# Mutations in a nanobody designed against a DUF4920 domain-containing protein

The target was a DUF4920 domain-containing protein.

Target sequence: MKKVFLSLLVAGFTLIANAQPPAGDAKPGEWYGEKITTDGAVAINDAVAKLSDGKEKVDGKIKAKITDVCPKKGCWLKLELANGETAMVKMKDYGFFLPVAAIGKTVVIDGEMKMKTTSVAELKHYAEDAKKSKEEIAKITEPKKEIRVEAKGIVIVE

Starting nanobody (numbered sequentially, not by an antibody scheme): QVQLVESGGGLVQAGGSLRLSCAASGSTISIYSIGWYRQAPGKQRDFLAVIYSSGVTKYADSVKGRFTISRDNAKNTAYLQMNSLKVEDTAVYYCAARGYGSTTLDYWGQGTQVTVSS

Predicted structure:
Amino acid sequence: MKKVFLSLLVAGFTLIANAQPPAGDAKPGEWYGEKITTDGAVAINDAVAKLSDGKEKVDGKIKAKITDVCPKKGCWLKLELANGETAMVKMKDYGFFLPVAAIGKTVVIDGEMKMKTTSVAELKHYAEDAKKSKEEIAKITEPKKEIRVEAKGIVIVE
Amino acid sequence: QVQLVESGGGLVQAGGSLRLSCAASGSTISIYSIGWYRQAPGKQRDFLAVIYSSGVTKYADSVKGRFTISRDNAKNTAYLQMNSLKVEDTAVYYCAARGYGSTTLDYWGQGTQVTVSS
């Protein structure tokens, strides 16, 4: 009887609540996923330069500023790049999440970074699906590049 | 879909100020990062400033301290306050909206001319 009532109260709570980002202040030293050290981390724009030179991927530790955290679950991040660009971070196997308080913080991420390229043909196809005019579609002349990171672990450093 | 219209450009003397507006329609800008860029004749388009959906901002070194980006989500508008203008700031100014992921299209305005006279 008591266990059934407690279970119903807890179950009612979990049935009502949508998944939320973890609570917390994202203080320096807090980590998520695999616990990692910060030694050997490189600035993200230096790692991006290696991809631009034709490397398929860059493995290792990257230092970067978080611009956005998924407000639903904290399951993805955006990292600041040059010129107003961002990199998208996904957590490996959805194994961990970050609090919204991590927005604006500098982190070290251990993971794998790759360039994803969407071709002109694919972009035109998306524009057609979105019912853009012929004039708008004709302006699509360059591929879109996105930097993607699959993170094993993340530590707040500032 | 987002449509962007820049306004507030014009002729201004060096040392003066202008405030550019980027009015959006078709969708709320609250889910986009909004950037300002400029292009002088014969040159490539230069990045100036961005405000991310989170409110975090970034500025190019050439305008840091003189330009301020902001957004008003209720008015669906982003702004670029330009102070201490120099002749070198003469260009067509563009705003752009960028959404999530590699499959999201970028949206650009048509541009507004800013001319700074000595």
């Amino acid at each position: 009887m008591k266990k059934v009532f407690l279970s119903l109260l807890v179950a009612g709570f979990t049935l009502i609540a949508n998944a939320q980002p973890p609570a917390g202040d994202a203080k320096p030293g807090e980590w998520y996923g695999e616990k990692i050290t910060t030694d050997g981390a490189v600035a993200i724009n230096d790692a991006v330069a290696k991809l631009s030179d034709g490397k398929e991927k860059v493995d290792g530790k990257i230092k970067a500023k978080i611009t956005d955290v998924c407000p639903k679950k904290g399951c993805w991040l955006k990292l600041e790049l040059a010129n107003g660009e961002t990199a998208m971070v996904k957590m490996k196997d959805y194994g961990f999440f970050l609090p919204v308080a991590a927005i604006g913080k500098t982190v070290v991420i251990d993971g794998e970074m790759k360039m994803k390229t969407t071709s002109v043909a694919e972009l035109k196809h998306y524009a057609e699906d979105a019912k853009k005019s012929k004039e708008e579609i004709a302006k699509i002349t360059e591929p879109k590049k996105e930097i993607r990171v699959e993170a094993k672990g993340i530590v707040i450093v500032e | 879909q987002v449509q962007l219209v820049e306004s507030g450009g014009g002729l201004v003397q060096a040392g003066g100020s202008l405030r550019l507006s980027c009015a959006a329609s078709g969708s709320t800008i609250s889910i986009y990062s909004i950037g300002w860029y400029r292009q002088a004749p014969g040159k490539q388009r230069d990045f100036l400033a961005v405000i991310y959906s989170s409110g975090v901002t970034k500025y190019a070194d050439s305008v840091k301290g003189r330009f301020t980006i902001s957004r008003d989500n209720a008015k669906n508008t982003a702004y670029l306050q330009m102070n201490s203008l120099k002749v070198e700031d003469t260009a067509v100014y563009y705003c752009a909206a960028r959404g999530y992921g590699s499959t999201t299209l970028d949206y650009w305005g048509q541009g507004t001319q800013v001319t700074v006279s000595s």

All structures and binding effects described here were predicted by computation, and none was measured.

## V56T/Y100G

As long as V56T/Y100G was included, the binder was predicted to fall far short of the starting design, which served as the current lead. Binder Val56, in CDR2, had grazed target Lys65, Thr67, Ile103 and Gly104, while Tyr100, in CDR3, had rested against target Trp76 and Lys78. The mutant could not be placed reliably. Losing the aromatic ring plausibly removed useful packing, although the paired mutations obscured its share.

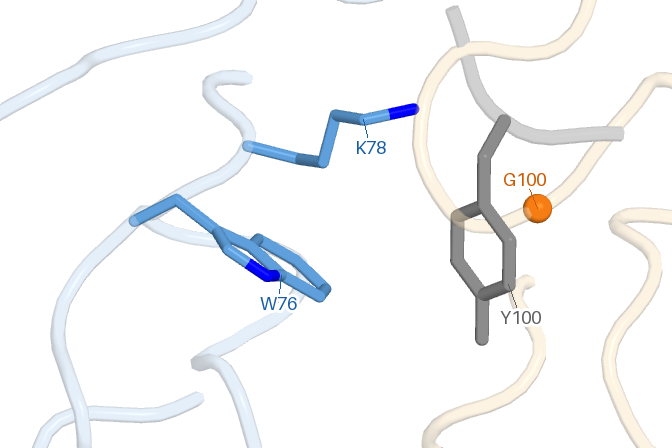
Y100G laid onto the earlier pose near target Trp76 and Lys78, with the old side chain gray, the new one orange and target residues blue. Throughout, dashed lines are the polar contacts of just the one model drawn; some don't hold up in repeat predictions, and the text doesn't count them.

## V56T

V56T alone yielded a binder predicted to grip the target less firmly than the current lead. Threonine resembles valine in shape but replaces a methyl group with a hydroxyl. No dependable pose emerged, and the valine's faint contacts did little to explain the decline. Because the double mutant had fared worse still, Y100G probably carried a cost of its own.

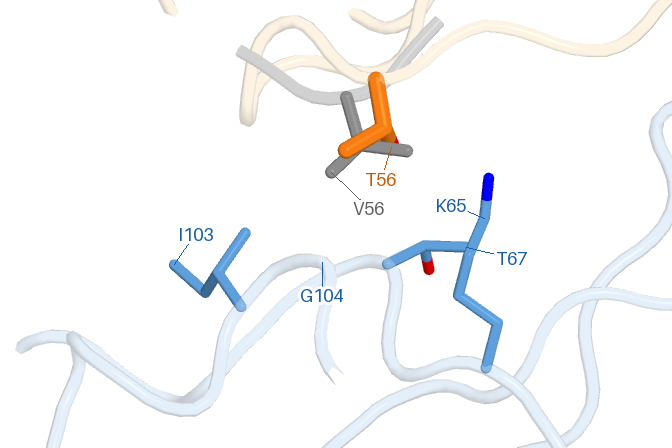
V56T beside target Lys65, Thr67, Ile103 and Gly104.

## V50L

With V50L in place, predicted binding fell sharply. Binder Val50, in CDR2, had lain against target Gly84, and the mutant had no well-defined pose. Glycine lets a partner approach the backbone closely, so the longer leucine may have lacked room.

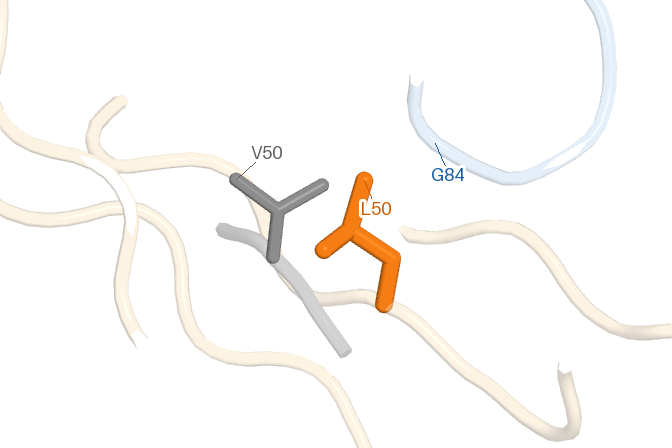
V50L beside target Gly84.

## S54A/T103G

The S54A/T103G mutant was built from the current lead and was predicted to be the weaker binder. In CDR2, Ser54 had hydrogen-bonded to the backbone of target Thr67, bonded through its own backbone to Asp68, and touched Ile103. The binder's Thr103, in CDR3, had no persistent partner. The mutant's placement was uncertain, and either the missing serine hydroxyl or a more flexible CDR3 could have been responsible.

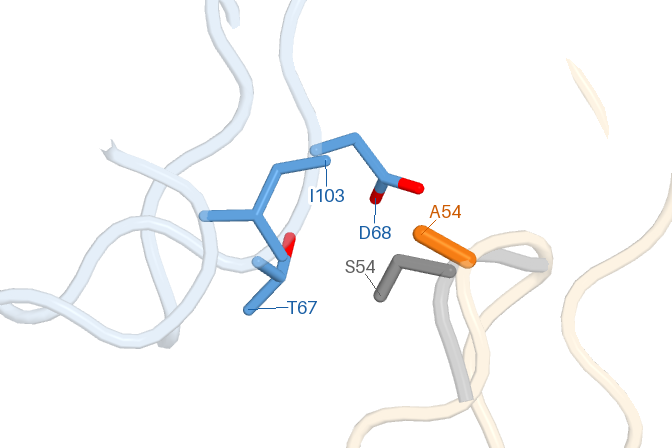
S54A laid onto the earlier pose near target Thr67, Asp68 and Ile103.

## L105W

As long as L105W was included, the binder was expected to underperform the current lead. Binder Leu105, in CDR3, had made no lasting contact with the target, and the mutant gave no trustworthy pose. The bulky indole may have disturbed the loop, but the contacts offered no explanation.

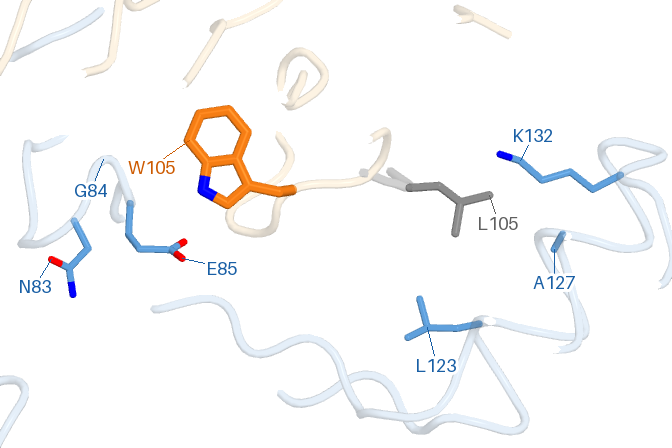
L105W laid onto the earlier pose near target Asn83, Gly84, Glu85, Leu123, Ala127 and Lys132.

## Y100I

Y100I yielded a binder with a weaker modelled grip than the current lead. Isoleucine kept a hydrophobic side chain where binder Tyr100 had met target Trp76 and Lys78, yet the mutant could not be positioned with confidence. In this background, a flat ring may have suited those residues better than a branched chain.

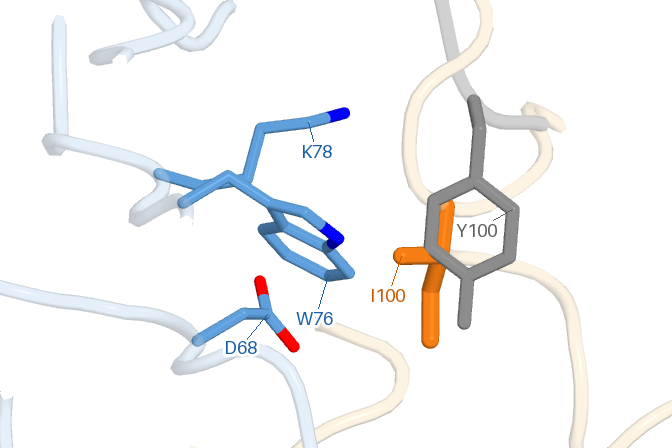
Y100I laid onto the earlier pose near target Asp68, Trp76 and Lys78.

## T103I

With T103I in place, predicted binding stayed about level. Where binder Thr103 had lacked a regular partner, isoleucine lay against target Glu146 and Ile147 and formed a backbone-to-backbone hydrogen bond with Lys145. These added contacts brought no clear advantage, so the starting design remained the current lead.

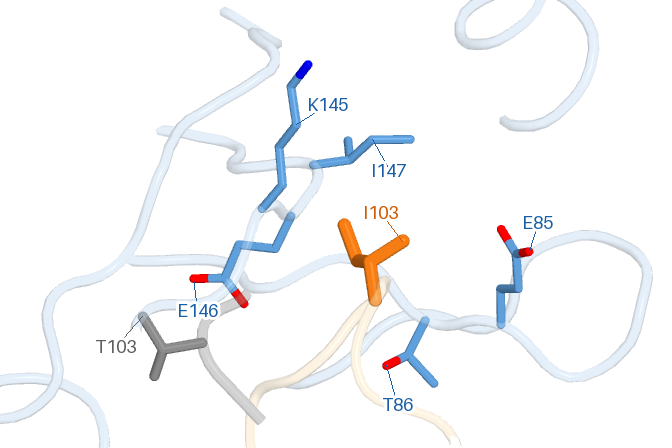
T103I near target Glu85, Thr86, Lys145, Glu146 and Ile147, with the old binder laid onto the new pose.

## S54I

Built from the current lead, the S54I mutant was predicted to be much the weaker binder. No reliable pose remained to replace the contacts of binder Ser54 with target Thr67, Asp68 and Ile103. Isoleucine lacks a hydroxyl and adds bulk near the main chain, both of which probably mattered so close to the target's backbone.

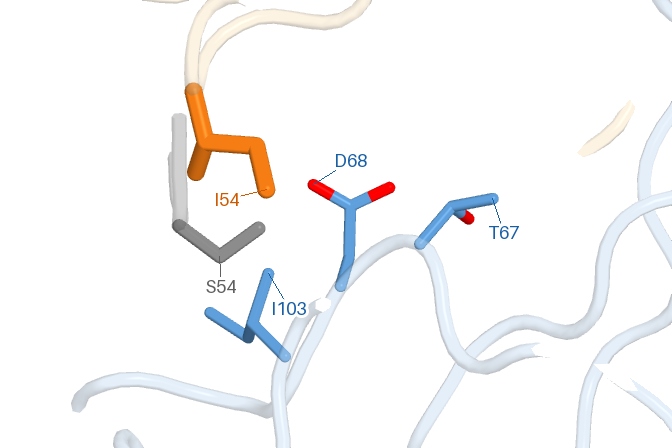
S54I beside target Thr67, Asp68 and Ile103.

## S54D/Y100G

As long as S54D/Y100G was included, the binder was predicted to trail the current lead by a wide margin. Its placement was unresolved. Aspartate at binder position 54 would have brought a negative charge near target Asp68, while glycine at 100 removed the ring that had met Trp76 and Lys78. Both were plausible liabilities, but their effects could not be separated.

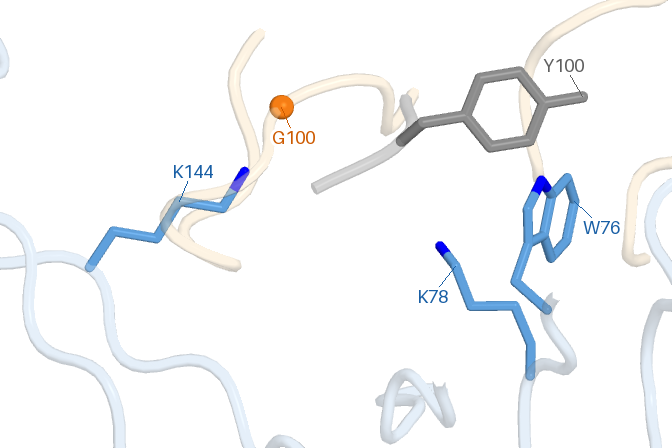
Y100G laid onto the earlier pose near target Trp76, Lys78 and Lys144.

## G101D

G101D yielded a binder predicted to grip more firmly than the current lead, which it replaced. Binder Gly101, in CDR3, had only brushed target Lys78, Lys144 and Glu146. Asp101 hydrogen-bonded through its backbone to Lys144, and the neighbouring Tyr100 gained a backbone hydrogen bond to target Lys78. Since both bonds used the binder's main chain, replacing the flexible glycine may have steadied the loop. A negative charge may also have suited the nearby lysines.

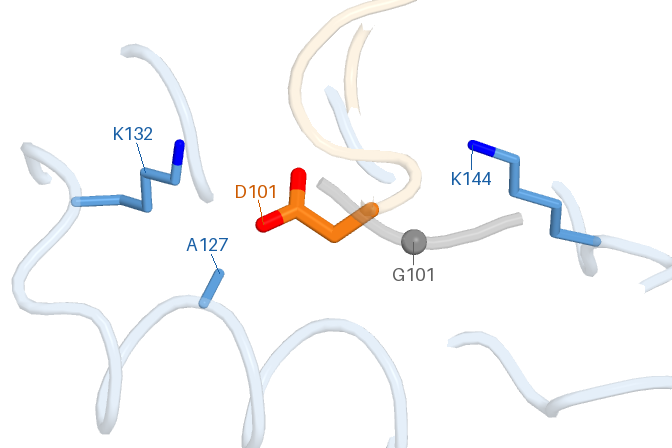
G101D near target Ala127, Lys132 and Lys144, with the old binder laid onto the new pose.

## Y100D/T103I

With Y100D/T103I in place, computed binding was essentially unchanged, and neither mutation was kept. Binder Tyr100 had contacted target Trp76, Lys78 and Lys132, with a backbone hydrogen bond to Lys78. Aspartate exchanged these for a salt bridge to Lys78, while the new isoleucine at binder position 103 reached target Tyr126. Charge pairing and the added contact may together have offset the lost aromatic packing.

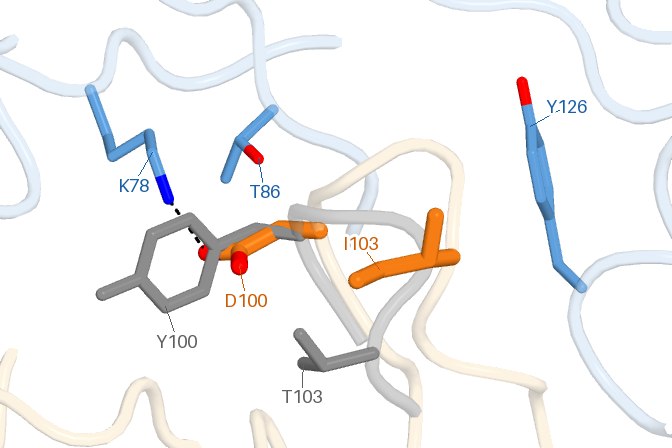
Y100D/T103I near target Lys78, Thr86 and Tyr126, with the old binder laid onto the new pose.

## S54N

The S54N mutant, derived from the current lead, was by far the weaker binder in the prediction. Binder Ser54 had still bonded to the backbone of target Thr67 and touched Ile103, whereas asparagine left the pose in doubt. Because asparagine can also form hydrogen bonds, polarity alone seemed insufficient. The site apparently depended on serine's small size and hydroxyl placement.

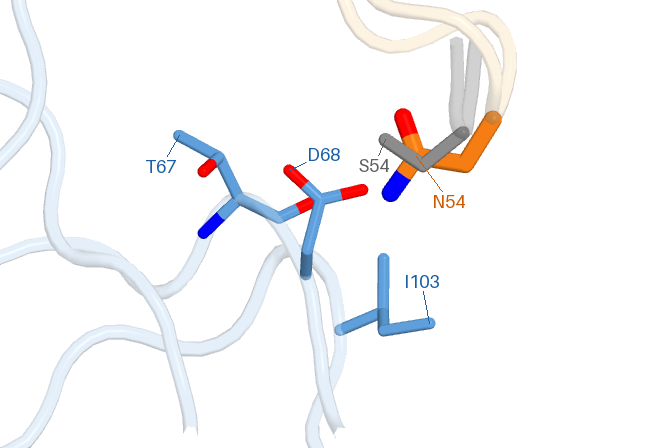
S54N laid onto the earlier pose near target Thr67, Asp68 and Ile103.

## L105F

As long as L105F was included, the binder was predicted to outbind the current lead, and the mutation was carried forward. Phe105 merely skimmed target Gly84, where leucine had made no stable contact, but the pose shifted. Binder Arg98 gave up its salt bridge to target Glu85, bonded to the backbone of Gly84 and lay against Thr86, despite approaching the like-charged Lys78. Binder Val50 and Tyr52 lost their packing with target Gly84 and Thr86, respectively. The benefit was probably indirect, with phenylalanine favoring a loop arrangement that the larger tryptophan had not supported in the starting design.

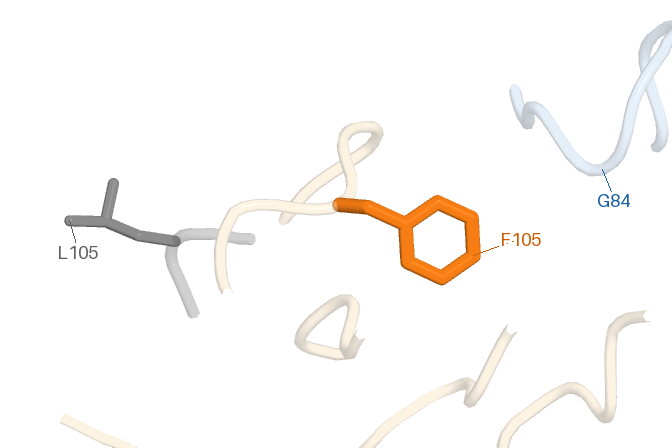
L105F near target Gly84, with the old binder laid onto the new pose.

## D106S

D106S yielded a binder whose predicted grip was far weaker than that of the current lead. Binder Asp106, in CDR3, had formed a salt bridge with target Lys144, and the short, neutral serine found no lasting partner. Binder Thr103 also traded a hydrogen bond to target Glu146 for simple packing, and Arg98 left target Thr86. Restored packing by binder Val50 and Tyr52 did not compensate, suggesting that the salt bridge anchored CDR3.

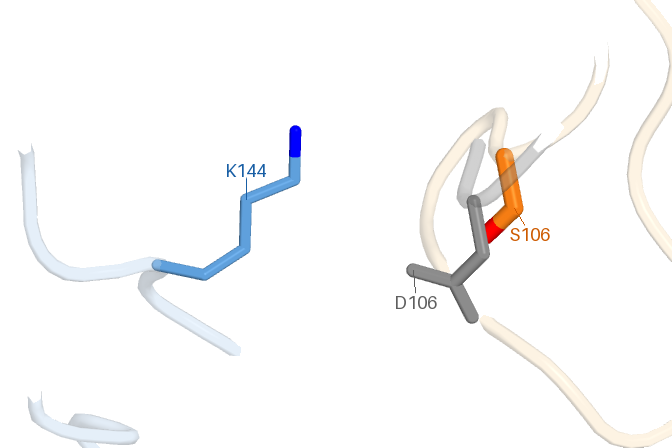
D106S beside target Lys144.

## S102A/T103I

With S102A/T103I in place, predicted binding fell. Alanine preserved the backbone hydrogen bond from binder position 102 to target Lys78. Binder Thr103, however, had by then settled against target Thr86, Ala87 and Met88 and bonded to Glu146. Isoleucine touched Met88, Glu146 and Arg148 but could not supply that bond. This could explain why a previously tolerated mutation now accompanied a decline, although S102A may have contributed.

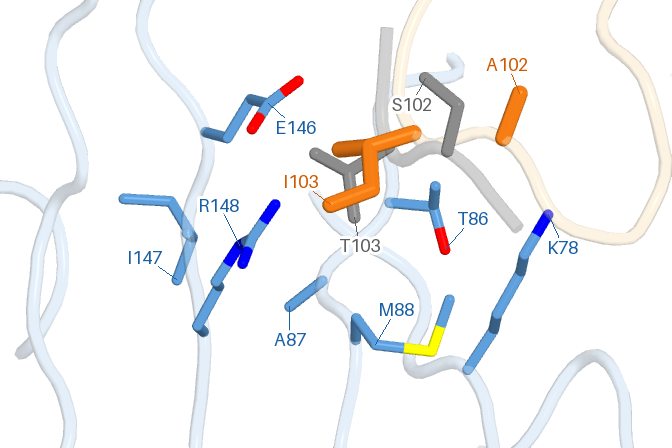
S102A/T103I near target Lys78, Thr86, Ala87, Met88, Glu146, Ile147 and Arg148.

## S53I/Y100I

The S53I/Y100I mutant was built from the current lead and, predicted to be much the stronger binder, succeeded it. In CDR2, Ile53 only grazed target Asp68, to which serine had hydrogen-bonded. Binder Ile100 kept the contact with target Trp76 and the backbone bond to Lys78, and additionally reached Asp68, Pro71 and Ala130.

The pose moved again. Binder Ser54 lost its bonds to target Thr67 and Asp68 and its packing with Ile103, while Tyr52 gained packing and a hydrogen bond with target Glu80, and binder Lys58 reached target Ala82. Y100I alone had lowered predicted binding in the starting design, so its value apparently depended on S53I, the intervening mutations, or both. Neither member of the pair could be credited alone.

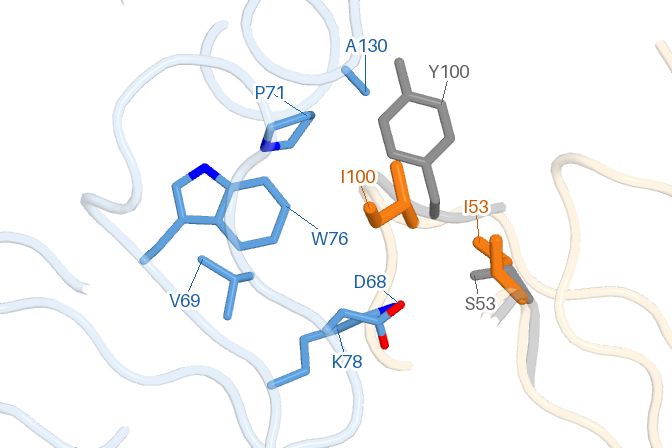
S53I/Y100I near target Asp68, Val69, Pro71, Trp76, Lys78 and Ala130, with the old binder laid onto the new pose.

## Y52L/S54V

As long as Y52L/S54V was included, the binder was expected to lag far behind the current lead. Leucine at CDR2 position 52 retained the contact with target Thr67 but lost both the packing and the hydrogen bond with Glu80. Binder Val54 pressed more closely against target Ile103 than serine had. Losing the tyrosine's hold on Glu80 was a likely cause, but every earlier replacement of Ser54 had also accompanied a predicted decline.

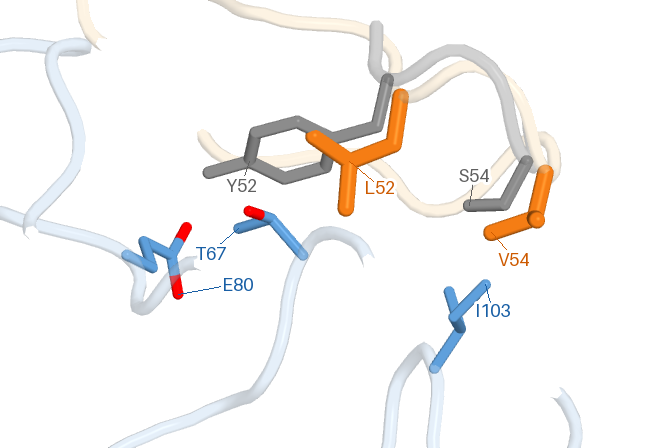
Y52L/S54V near target Thr67, Glu80 and Ile103.

## V56Q/K58Y

V56Q/K58Y yielded a binder with a firmer predicted grip than the current lead, and both CDR2 mutations were retained. Binder Gln56 hydrogen-bonded to target Lys65, which valine had only brushed. Its amide reaches farther than the hydroxyl of the threonine tried earlier, which may explain the different fit. Binder Tyr58 kept the lysine's packing against target Glu80 and Ala82 without its salt bridge to Glu80. That bridge thus appeared dispensable here, although the gain could not be assigned to either mutation.

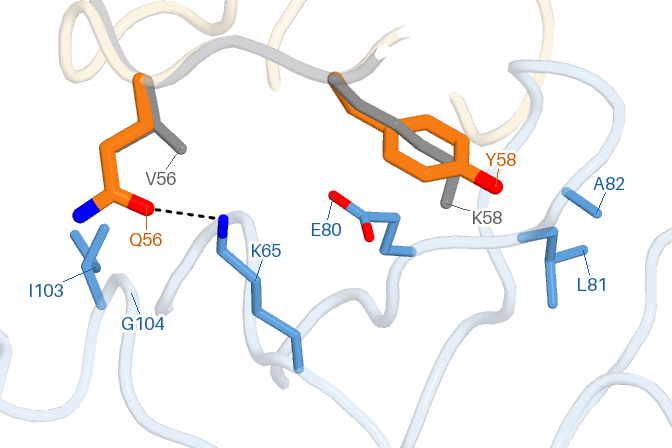
V56Q/K58Y near target Lys65, Glu80, Leu81, Ala82, Ile103 and Gly104.

## The final design and what the target favored

The best design combined S53I/V56Q/K58Y/Y100I/G101D/L105F. It was predicted to bind far more strongly than the starting nanobody, and its interface was modelled with confidence.

Final sequence: QVQLVESGGGLVQAGGSLRLSCAASGSTISIYSIGWYRQAPGKQRDFLAVIYISGQTYYADSVKGRFTISRDNAKNTAYLQMNSLKVEDTAVYYCAARGIDSTTFDYWGQGTQVTVSS

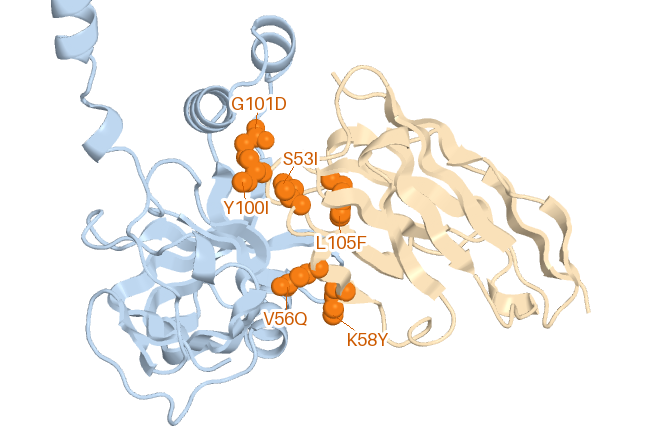
The final complex, with the target pale blue, the binder pale orange and side chains that differ from the start as orange spheres.

CDR3 carried much of this interface. Binder Gly99, Ile100 and Ser102 bonded through their backbones to target Lys78, and Ile100 lay against target Asp68, Pro71 and Trp76. Binder Asp101 met the helical residues Tyr126, Ala127 and Ala130 of the target and formed a salt bridge with Lys132. Binder Thr103 bonded to target Thr86 and Glu146, while Ser102, Thr104 and Asp106 converged on target Lys144. In the framework, Tyr37 bonded to the backbone of target Asn83, Phe47 covered Asn83 and Gly84, and Gln1 bonded to target Lys139.

In CDR3, the predictions favored acidic side chains at 101 and 106, facing the target's lysines, and a small hydroxyl-bearing residue at 103. They also favored phenylalanine at 105 and, in the later pose, isoleucine at 100 together with isoleucine at 53. In CDR2, they favored tyrosine at 52 for target Glu80, serine at 54, and the pairing of glutamine at 56, reaching target Lys65, with tyrosine at 58.

The predictions argued against replacing binder Ser54 or removing the charge at 106 and, in the starting background, against leucine at 50, threonine at 56, glycine at 100 and tryptophan at 105. Preferences at 100 and 103 appeared to change with the pose, so they are best reassessed whenever neighbouring residues change.